Interviewer: The target is a DUF2591 domain-containing protein from Halomonas, possibly just one domain of it: MRVRELEGAALDWAVAQVTGIELDIIGMPNGAQHIGLKGRTSDGWPDVYSPSTDWSQGGPLIEQHLIELHTHTGQQYGEHERWYAVCPVSATGARCSLGPTPLVAAMRALVFAKLGAEIDLPEGLK

The starting design is a 67-residue minibinder: DEEELDVEVIVPDNPELLADLREILVRYLIRRMRNNSRLYISVSAEPLEDGEVVLRVRGRPVDPSKQ

In silico complex, binder last:
Amino acid sequence: MRVRELEGAALDWAVAQVTGIELDIIGMPNGAQHIGLKGRTSDGWPDVYSPSTDWSQGGPLIEQHLIELHTHTGQQYGEHERWYAVCPVSATGARCSLGPTPLVAAMRALVFAKLGAEIDLPEGLK
Amino acid sequence: DEEELDVEVIVPDNPELLADLREILVRYLIRRMRNNSRLYISVSAEPLEDGEVVLRVRGRPVDPSKQ
């Protein structure tokens, strides 16, 4: 799957591959899927891993990886291209990704920088 | 020489989007290489088969010894 198209649980799973956090894929009664932190629960439910939508999870990653965020306010750009993020790869490289929110753009840029432009997803997240 | 910076993005082939990204990435590169050196900056856009473009911005300090 192309990293620039990742969103939701698929994007969060990809971020976990970068950070090395162990996850479970959790099916909800309504058929939705979520990513849970392996072995962690709150109030009897697995803790959700969602750095692409939860600032308390994604913000530290932005800080840790020195990710720059930019926005474009022009009316000619679509919702999915409003935010740009640039993540360093090394002293000699960086990767840029776009997204509809700062966290989505930032997490896509992180995945692009560390894992490349395309990744394989688990069957349950395709 | 070892100070070359290479920034890459893959986006739809939209001229206005490409122009904005070029400006953003050039400014990013200049900030990363902030040492008051003159910079050789190159920008390339390579089309992909599905209507996308790989935009790449590279910067290297000008080396007077190679003039």

Where do they meet?

Designer: The binder's first strand pairs with the target's backbone at Thr92, Ala94 and Cys96. Its first helix lies across target Glu68, His70, Tyr77, Tyr84 and Leu98, and its third strand reaches target Arg2 and Arg4. Every structure and outcome here is computed, with verdicts coming from a predicted interface rather than an experiment. Each mutant is compared with the template, the best design so far.

Interviewer: What happens with E2D, L5A and Y28K in the binder?

Designer: The mutant is computed to be unfavorable, with no reliable pose. Binder Glu2 only grazes the target, but Leu5 rests on target Thr92 and Gly93, and helix residue Tyr28 covers target Glu68, Val86 and Ala94. Losing that nonpolar bulk may matter, though the substitutions aren't separated.

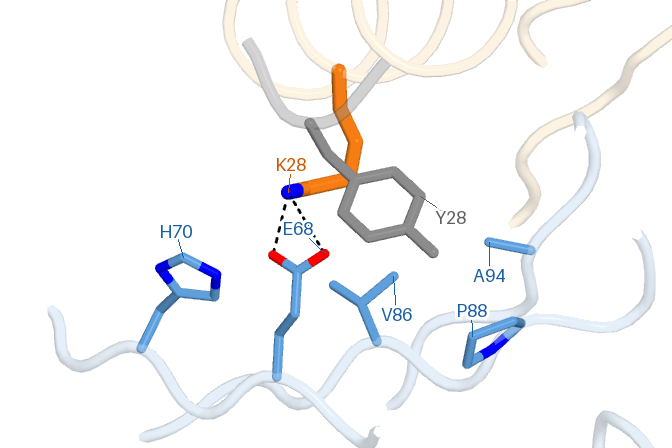
Y28K near target Glu68, Val86 and Ala94, with the old side chain gray, the new one orange and target residues blue. Only one of the repeated predictions is pictured each time, with dashes for its possible hydrogen bonds; a bond that most other predictions lack is treated as absent in the text.

Interviewer: And L5T with E8Y?

Designer: The score is essentially unchanged, so the template stays. In the binder's first strand, Thr5 just brushes target Thr92. Tyr8 keeps the backbone pairing and the packing on target Arg95 and Phe112, replacing the Arg95 salt bridge with a hydrogen bond. A charge seems optional there.

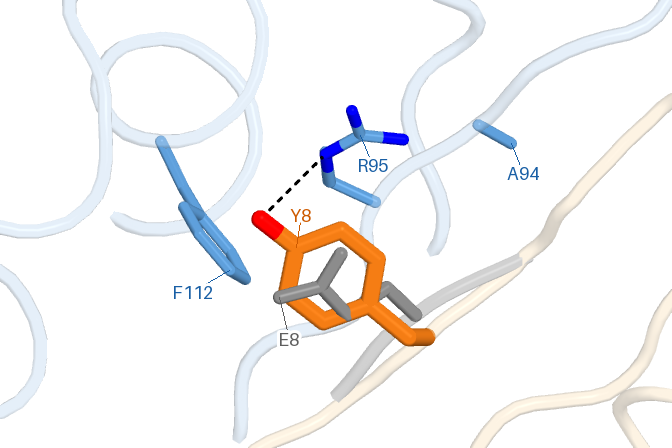
E8Y beside target Ala94, Arg95 and Phe112.

Interviewer: What about V11I, E16D, D20K and E49P?

Designer: The modelled interface holds level, and none is kept. Binder Ile11 meets target Leu98 as valine does, and position 49 stays clear of the target. On the binder's helix, Asp16 touches target Gln76 and Tyr77, while Lys20 trades hydrogen bonds to target His72 and Tyr77 for packing on Tyr77 and Tyr84.

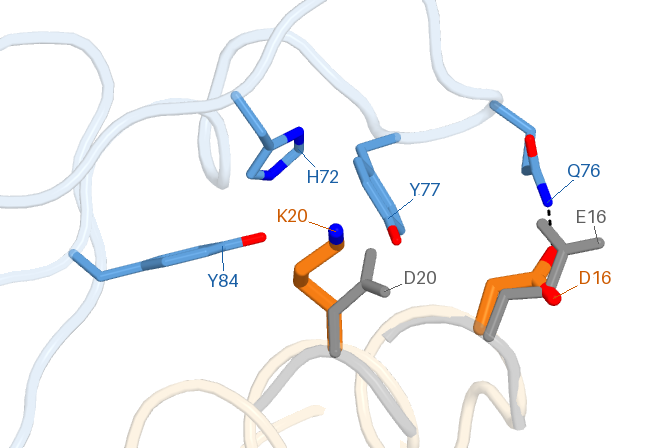
D20K and E16D near target His72, Gln76, Tyr77 and Tyr84.

Interviewer: How do D6Y, E8W, V11P and D20Y fare?

Designer: The mutant is predicted to bind far more weakly, and its placement is uncertain. Binder Asp6 and Glu8 supply the strand pairing, Val11 touches target Leu98, and Asp20 bonds to target His72 and Tyr77. Proline, lacking a backbone NH, could distort the strand, or the new rings could crowd the site.

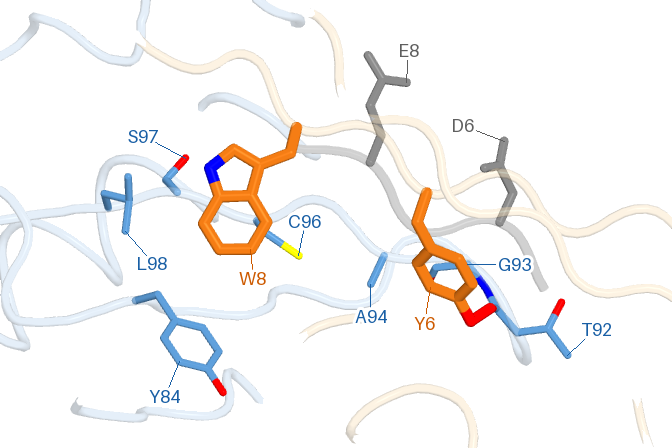
E8W and D6Y with target Thr92, Ala94, Cys96 and their neighbors.

Interviewer: Take E16D, L21D and E52V.

Designer: The modelled interface deteriorates sharply, leaving no dependable pose. Binder Asp16 is tolerated in another mutant, so suspicion falls elsewhere. L21D puts a charge where the helix meets target Tyr84 and Leu98, and E52V removes the salt bridges to target Arg2 and Arg4.

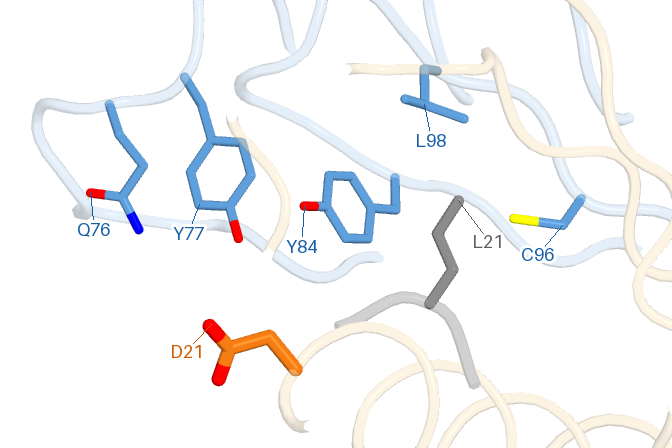
L21D, laid onto the earlier design's pose, near target Tyr84, Cys96 and Leu98.

Interviewer: What do E8L, V9I and E52N do?

Designer: They are inferior by the score, and the model cannot place the binder with confidence. Binder Glu8 and Glu52 both lose the charge that pairs with target arginines, while position 9 grows against target Cys96. Any of these could contribute.

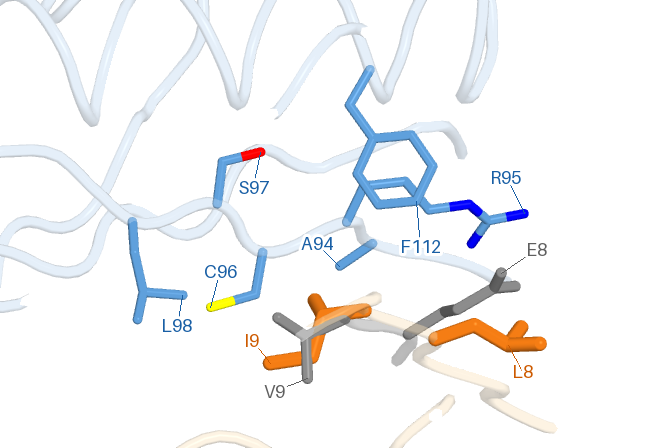
E8L and V9I, laid onto the earlier design's pose, beside target Arg95, Cys96 and Phe112.

Interviewer: And V9T, D13N and I24N?

Designer: The modelled interaction gets stronger, making this the new template. Binder Thr9, similar in shape to valine, still lies against target Cys96 and adds a hydrogen bond to its backbone. Helix residue Asn24 gives up packing on target His70 but hydrogen-bonds to Tyr84. Loop residue Asn13 makes no lasting contact. The new bonds plausibly outweigh the one binder Asp20 loses to target Tyr77.

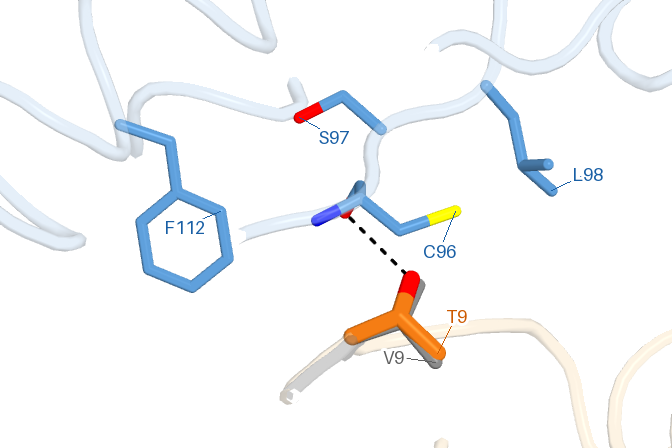
V9T beside target Cys96, Ser97 and Leu98.

Interviewer: How about E16F with R32S?

Designer: The score hardly moves, and the template stands. Binder Phe16 loses the hydrogen bonds to target Gln76 and Tyr77, and Ser32 drops arginine's bonds to the target backbone at Ser90 and Ala91. Those contacts at the helix ends appear dispensable here.

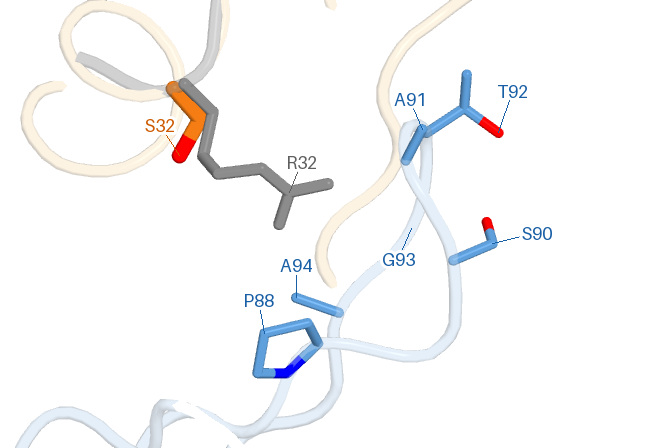
R32S near target Pro88, Ser90 and Ala91.

Interviewer: What comes of E3V and E16A?

Designer: They are computed to be neutral and aren't kept. Binder Val3, in the opening loop, skims target Thr92. Ala16 leaves target Gln76 but retains the backbone hydrogen bond with Tyr77, which needs no particular side chain. Binder Asp20 regains its Tyr77 bond.

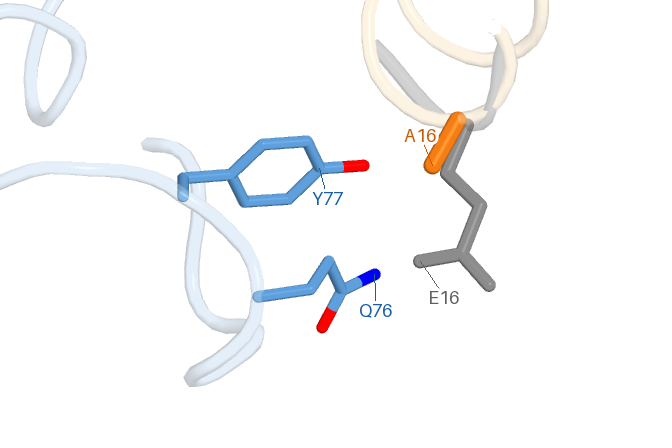
E16A near target Gln76 and Tyr77.

Interviewer: And E16W, L17H and N24P on the helix?

Designer: This mutant is predicted to bind more weakly. Binder Trp16 lies against target Gln76 and Tyr77, and His17 swaps packing on target His72 for a hydrogen bond to Glu81. Pro24 still touches target Tyr84 but loses the hydrogen bond. A mid-helix proline may also bend the helix.

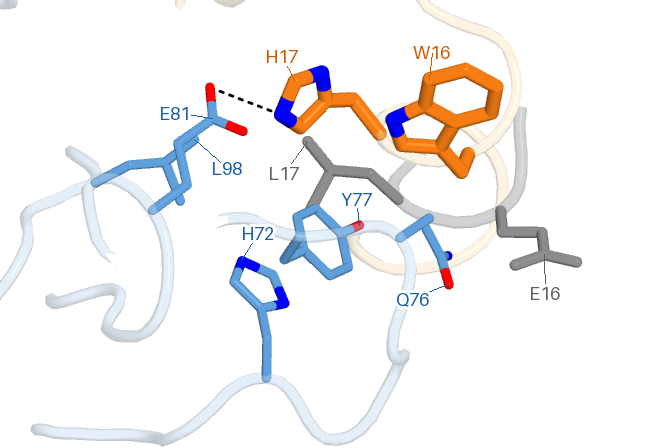
L17H and E16W near target His72, Gln76, Tyr77 and Glu81.

Interviewer: What about E16Q and I30R?

Designer: The pair is superior by the score and carries forward. Binder Gln16 keeps only the backbone bond with target Tyr77, and neither isoleucine nor arginine at helix position 30 holds a target contact. Binder Asp20 switches its hydrogen bond from target His72 to Tyr77. These contacts don't explain the gain.

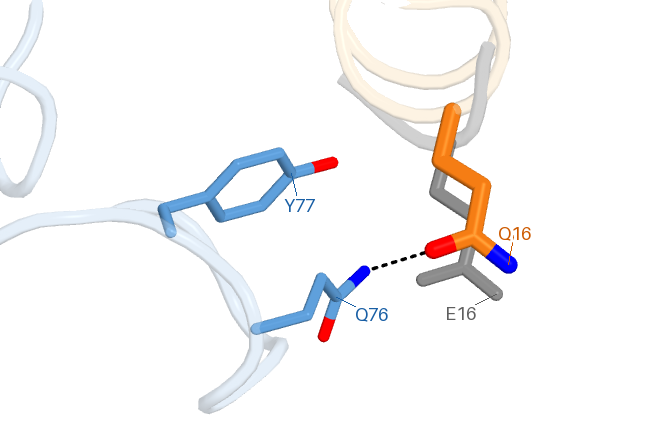
E16Q beside target Gln76 and Tyr77.

Interviewer: How does L21N with E52K turn out?

Designer: The modelled interaction gets much weaker, and no trustworthy pose emerges. Binder Leu21 nestles among target His72, Tyr84 and Leu98, where a polar amide probably fits poorly. Lys52 would confront target Arg4 with a like charge. These positions change together in the L21D mutant too, so their effects remain entangled.

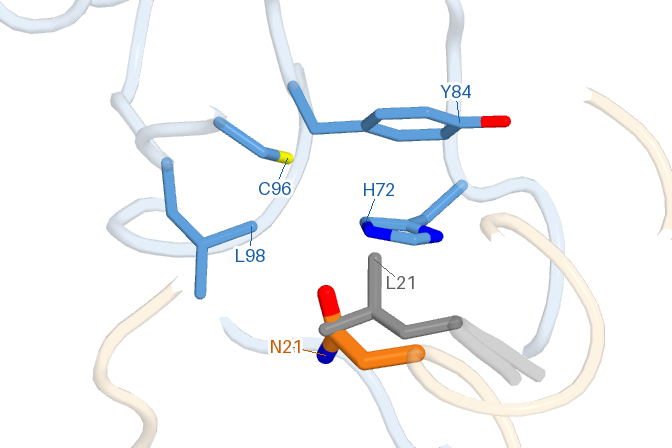
L21N among target His72, Tyr84, Cys96 and Leu98.

Interviewer: And V7W with Y28I?

Designer: The modelled interface deteriorates. Binder Trp7 spreads from target Ala94 onto Val86, Gly93 and Cys96, while Ile28 leaves Glu68, Val86 and Ala94 for His70 and Tyr84. The pose shifts, and binder Thr9 loses its hydrogen bond to target Cys96. Tryptophan may be taking the tyrosine's space and disturbing the fit.

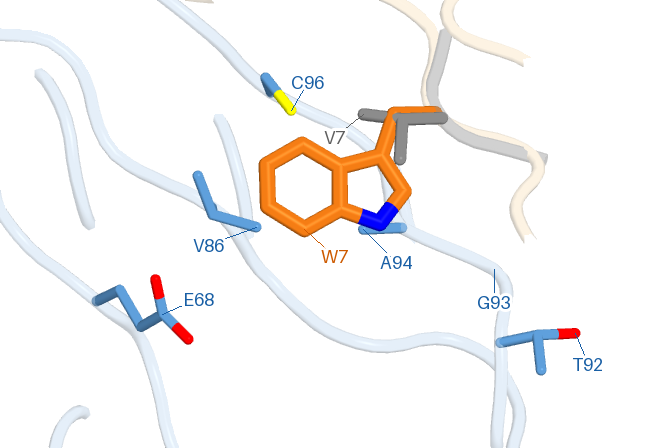
V7W near target Val86, Gly93, Ala94 and Cys96.

Interviewer: What do E8N and R32N give?

Designer: They are computed to be strongly unfavorable. Binder Asn8 preserves the strand pairing but loses the salt bridge to target Arg95 and the packing on Phe112. Asn32 lets go of target Ser90 and Ala91. Since serine at 32 and tyrosine at 8 are tolerated in other mutants, the lost reach to Phe112 is a plausible cause.

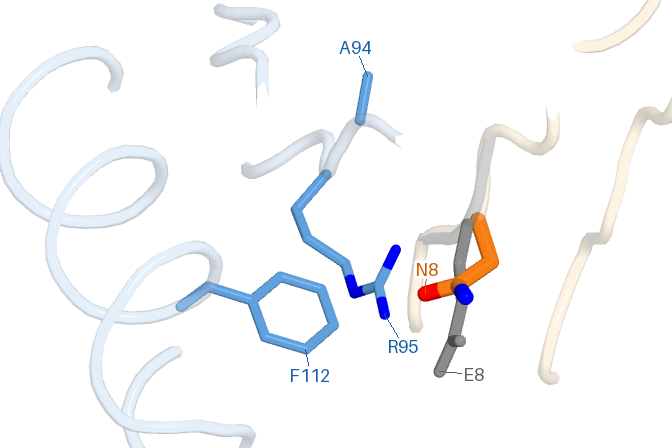
E8N beside target Ala94, Arg95 and Phe112.

Interviewer: Consider D6T, V11I, L18I and R58T.

Designer: The mutant is predicted to bind more tightly and becomes the template. Binder Thr6 keeps the backbone bonds to target Thr92 and Ala94, Ile11 stays on target Leu98, and positions 18 and 58 remain out of contact. Elsewhere, binder Arg31 gains a hydrogen bond to target His70 while Asn24 loses its bond to target Tyr84. Threonine's preference for strands may help, but the contacts give no clear explanation.

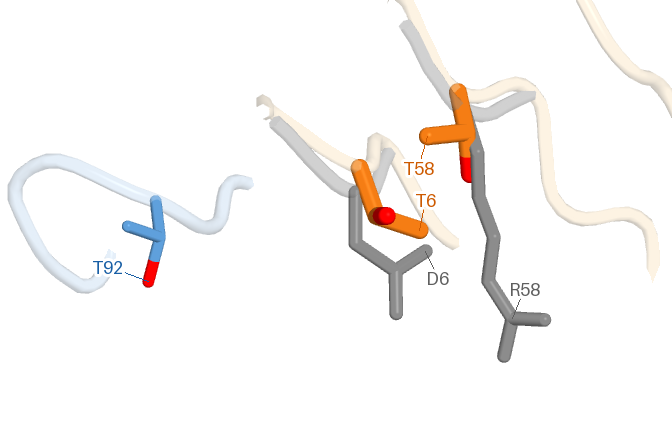
D6T and R58T, shown with target Thr92.

Interviewer: And L5Q with I11F?

Designer: That pair is inferior by the score. Binder Gln5 keeps target Thr92 but loses Gly93, and Phe11 still meets target Leu98. Binder Leu21 moves off target Cys96, and Arg31 loses its bond to target His70. Because threonine at 5 also loses Gly93 in a neutral mutant, the bulkier ring may be the problem.

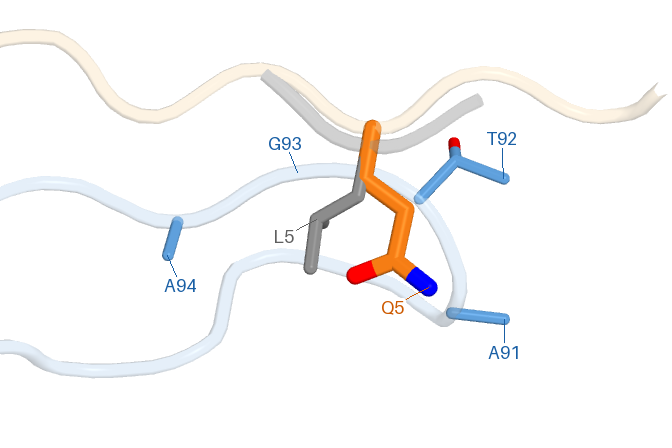
L5Q near target Thr92, Gly93 and Ala94.

Interviewer: What happens with L21M and R32K?

Designer: The modelled interface improves, and both join the template. Binder Leu21 touches target Tyr84 and Cys96, whereas flexible, still nonpolar Met21 spans His72, Tyr84 and Leu98. Lys32 leaves target Pro88 and Ser90 for a salt bridge with Glu68. Either could account for the gain.

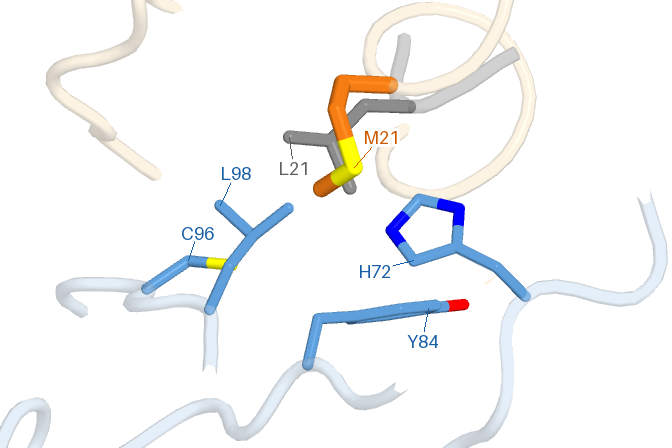
L21M among target His72, Tyr84, Cys96 and Leu98.

Interviewer: And E2L with R31Q?

Designer: They are computed to be favorable and are retained. Binder position 2 has no stable contact either way. Gln31 gives up arginine's salt bridge to target Glu68 and hydrogen bond to His70, but binder Tyr28 now bonds to Glu68 and rests on His70. Removing arginine may let the tyrosine settle there.

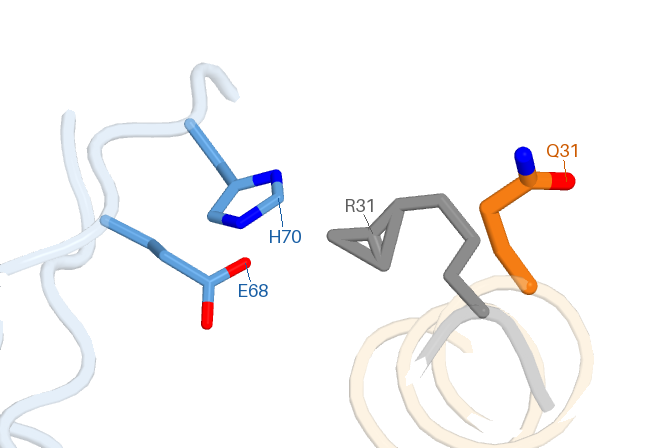
R31Q near target Glu68 and His70.

Interviewer: Which design comes out best overall?

Designer: That last mutant, which is far superior to the start by the score and has a confidently predicted interface: DLEELTVETIIPNNPQLIADMRENLVRYLRQKMRNNSRLYISVSAEPLEDGEVVLRVTGRPVDPSKQ

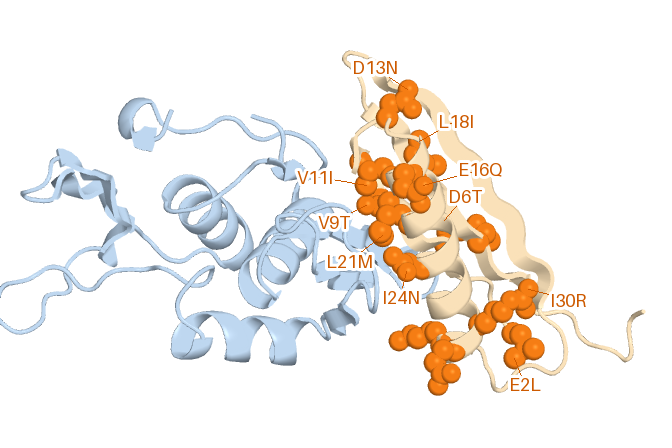
The final complex, with the target pale blue, the binder pale orange and side chains that differ from the start as orange spheres.

Interviewer: So what does this target want from a binder?

Designer: The predictions favor a strand paired with target Thr92, Ala94 and Cys96 through binder positions 6 and 8. Along it, they favor threonine at 6 and 9, a compact valine at 7, and a side chain at 8 long enough to reach target Arg95 and Phe112.

On the binder's helix, they favor a nonpolar residue such as methionine at 21 against target Tyr84 and Leu98, asparagine at 24 near His72 and Tyr84, and Tyr28 and Lys32 engaging Glu68. Position 16 is permissive. Binder position 52 is best left acidic, facing target Arg2 and Arg4.

They disfavor polar residues at 21, replacing Tyr28 or Glu52, proline at 11 or 24, and large rings at 7 or 11. Since substitutions always come in groups, each of these preferences is an inference.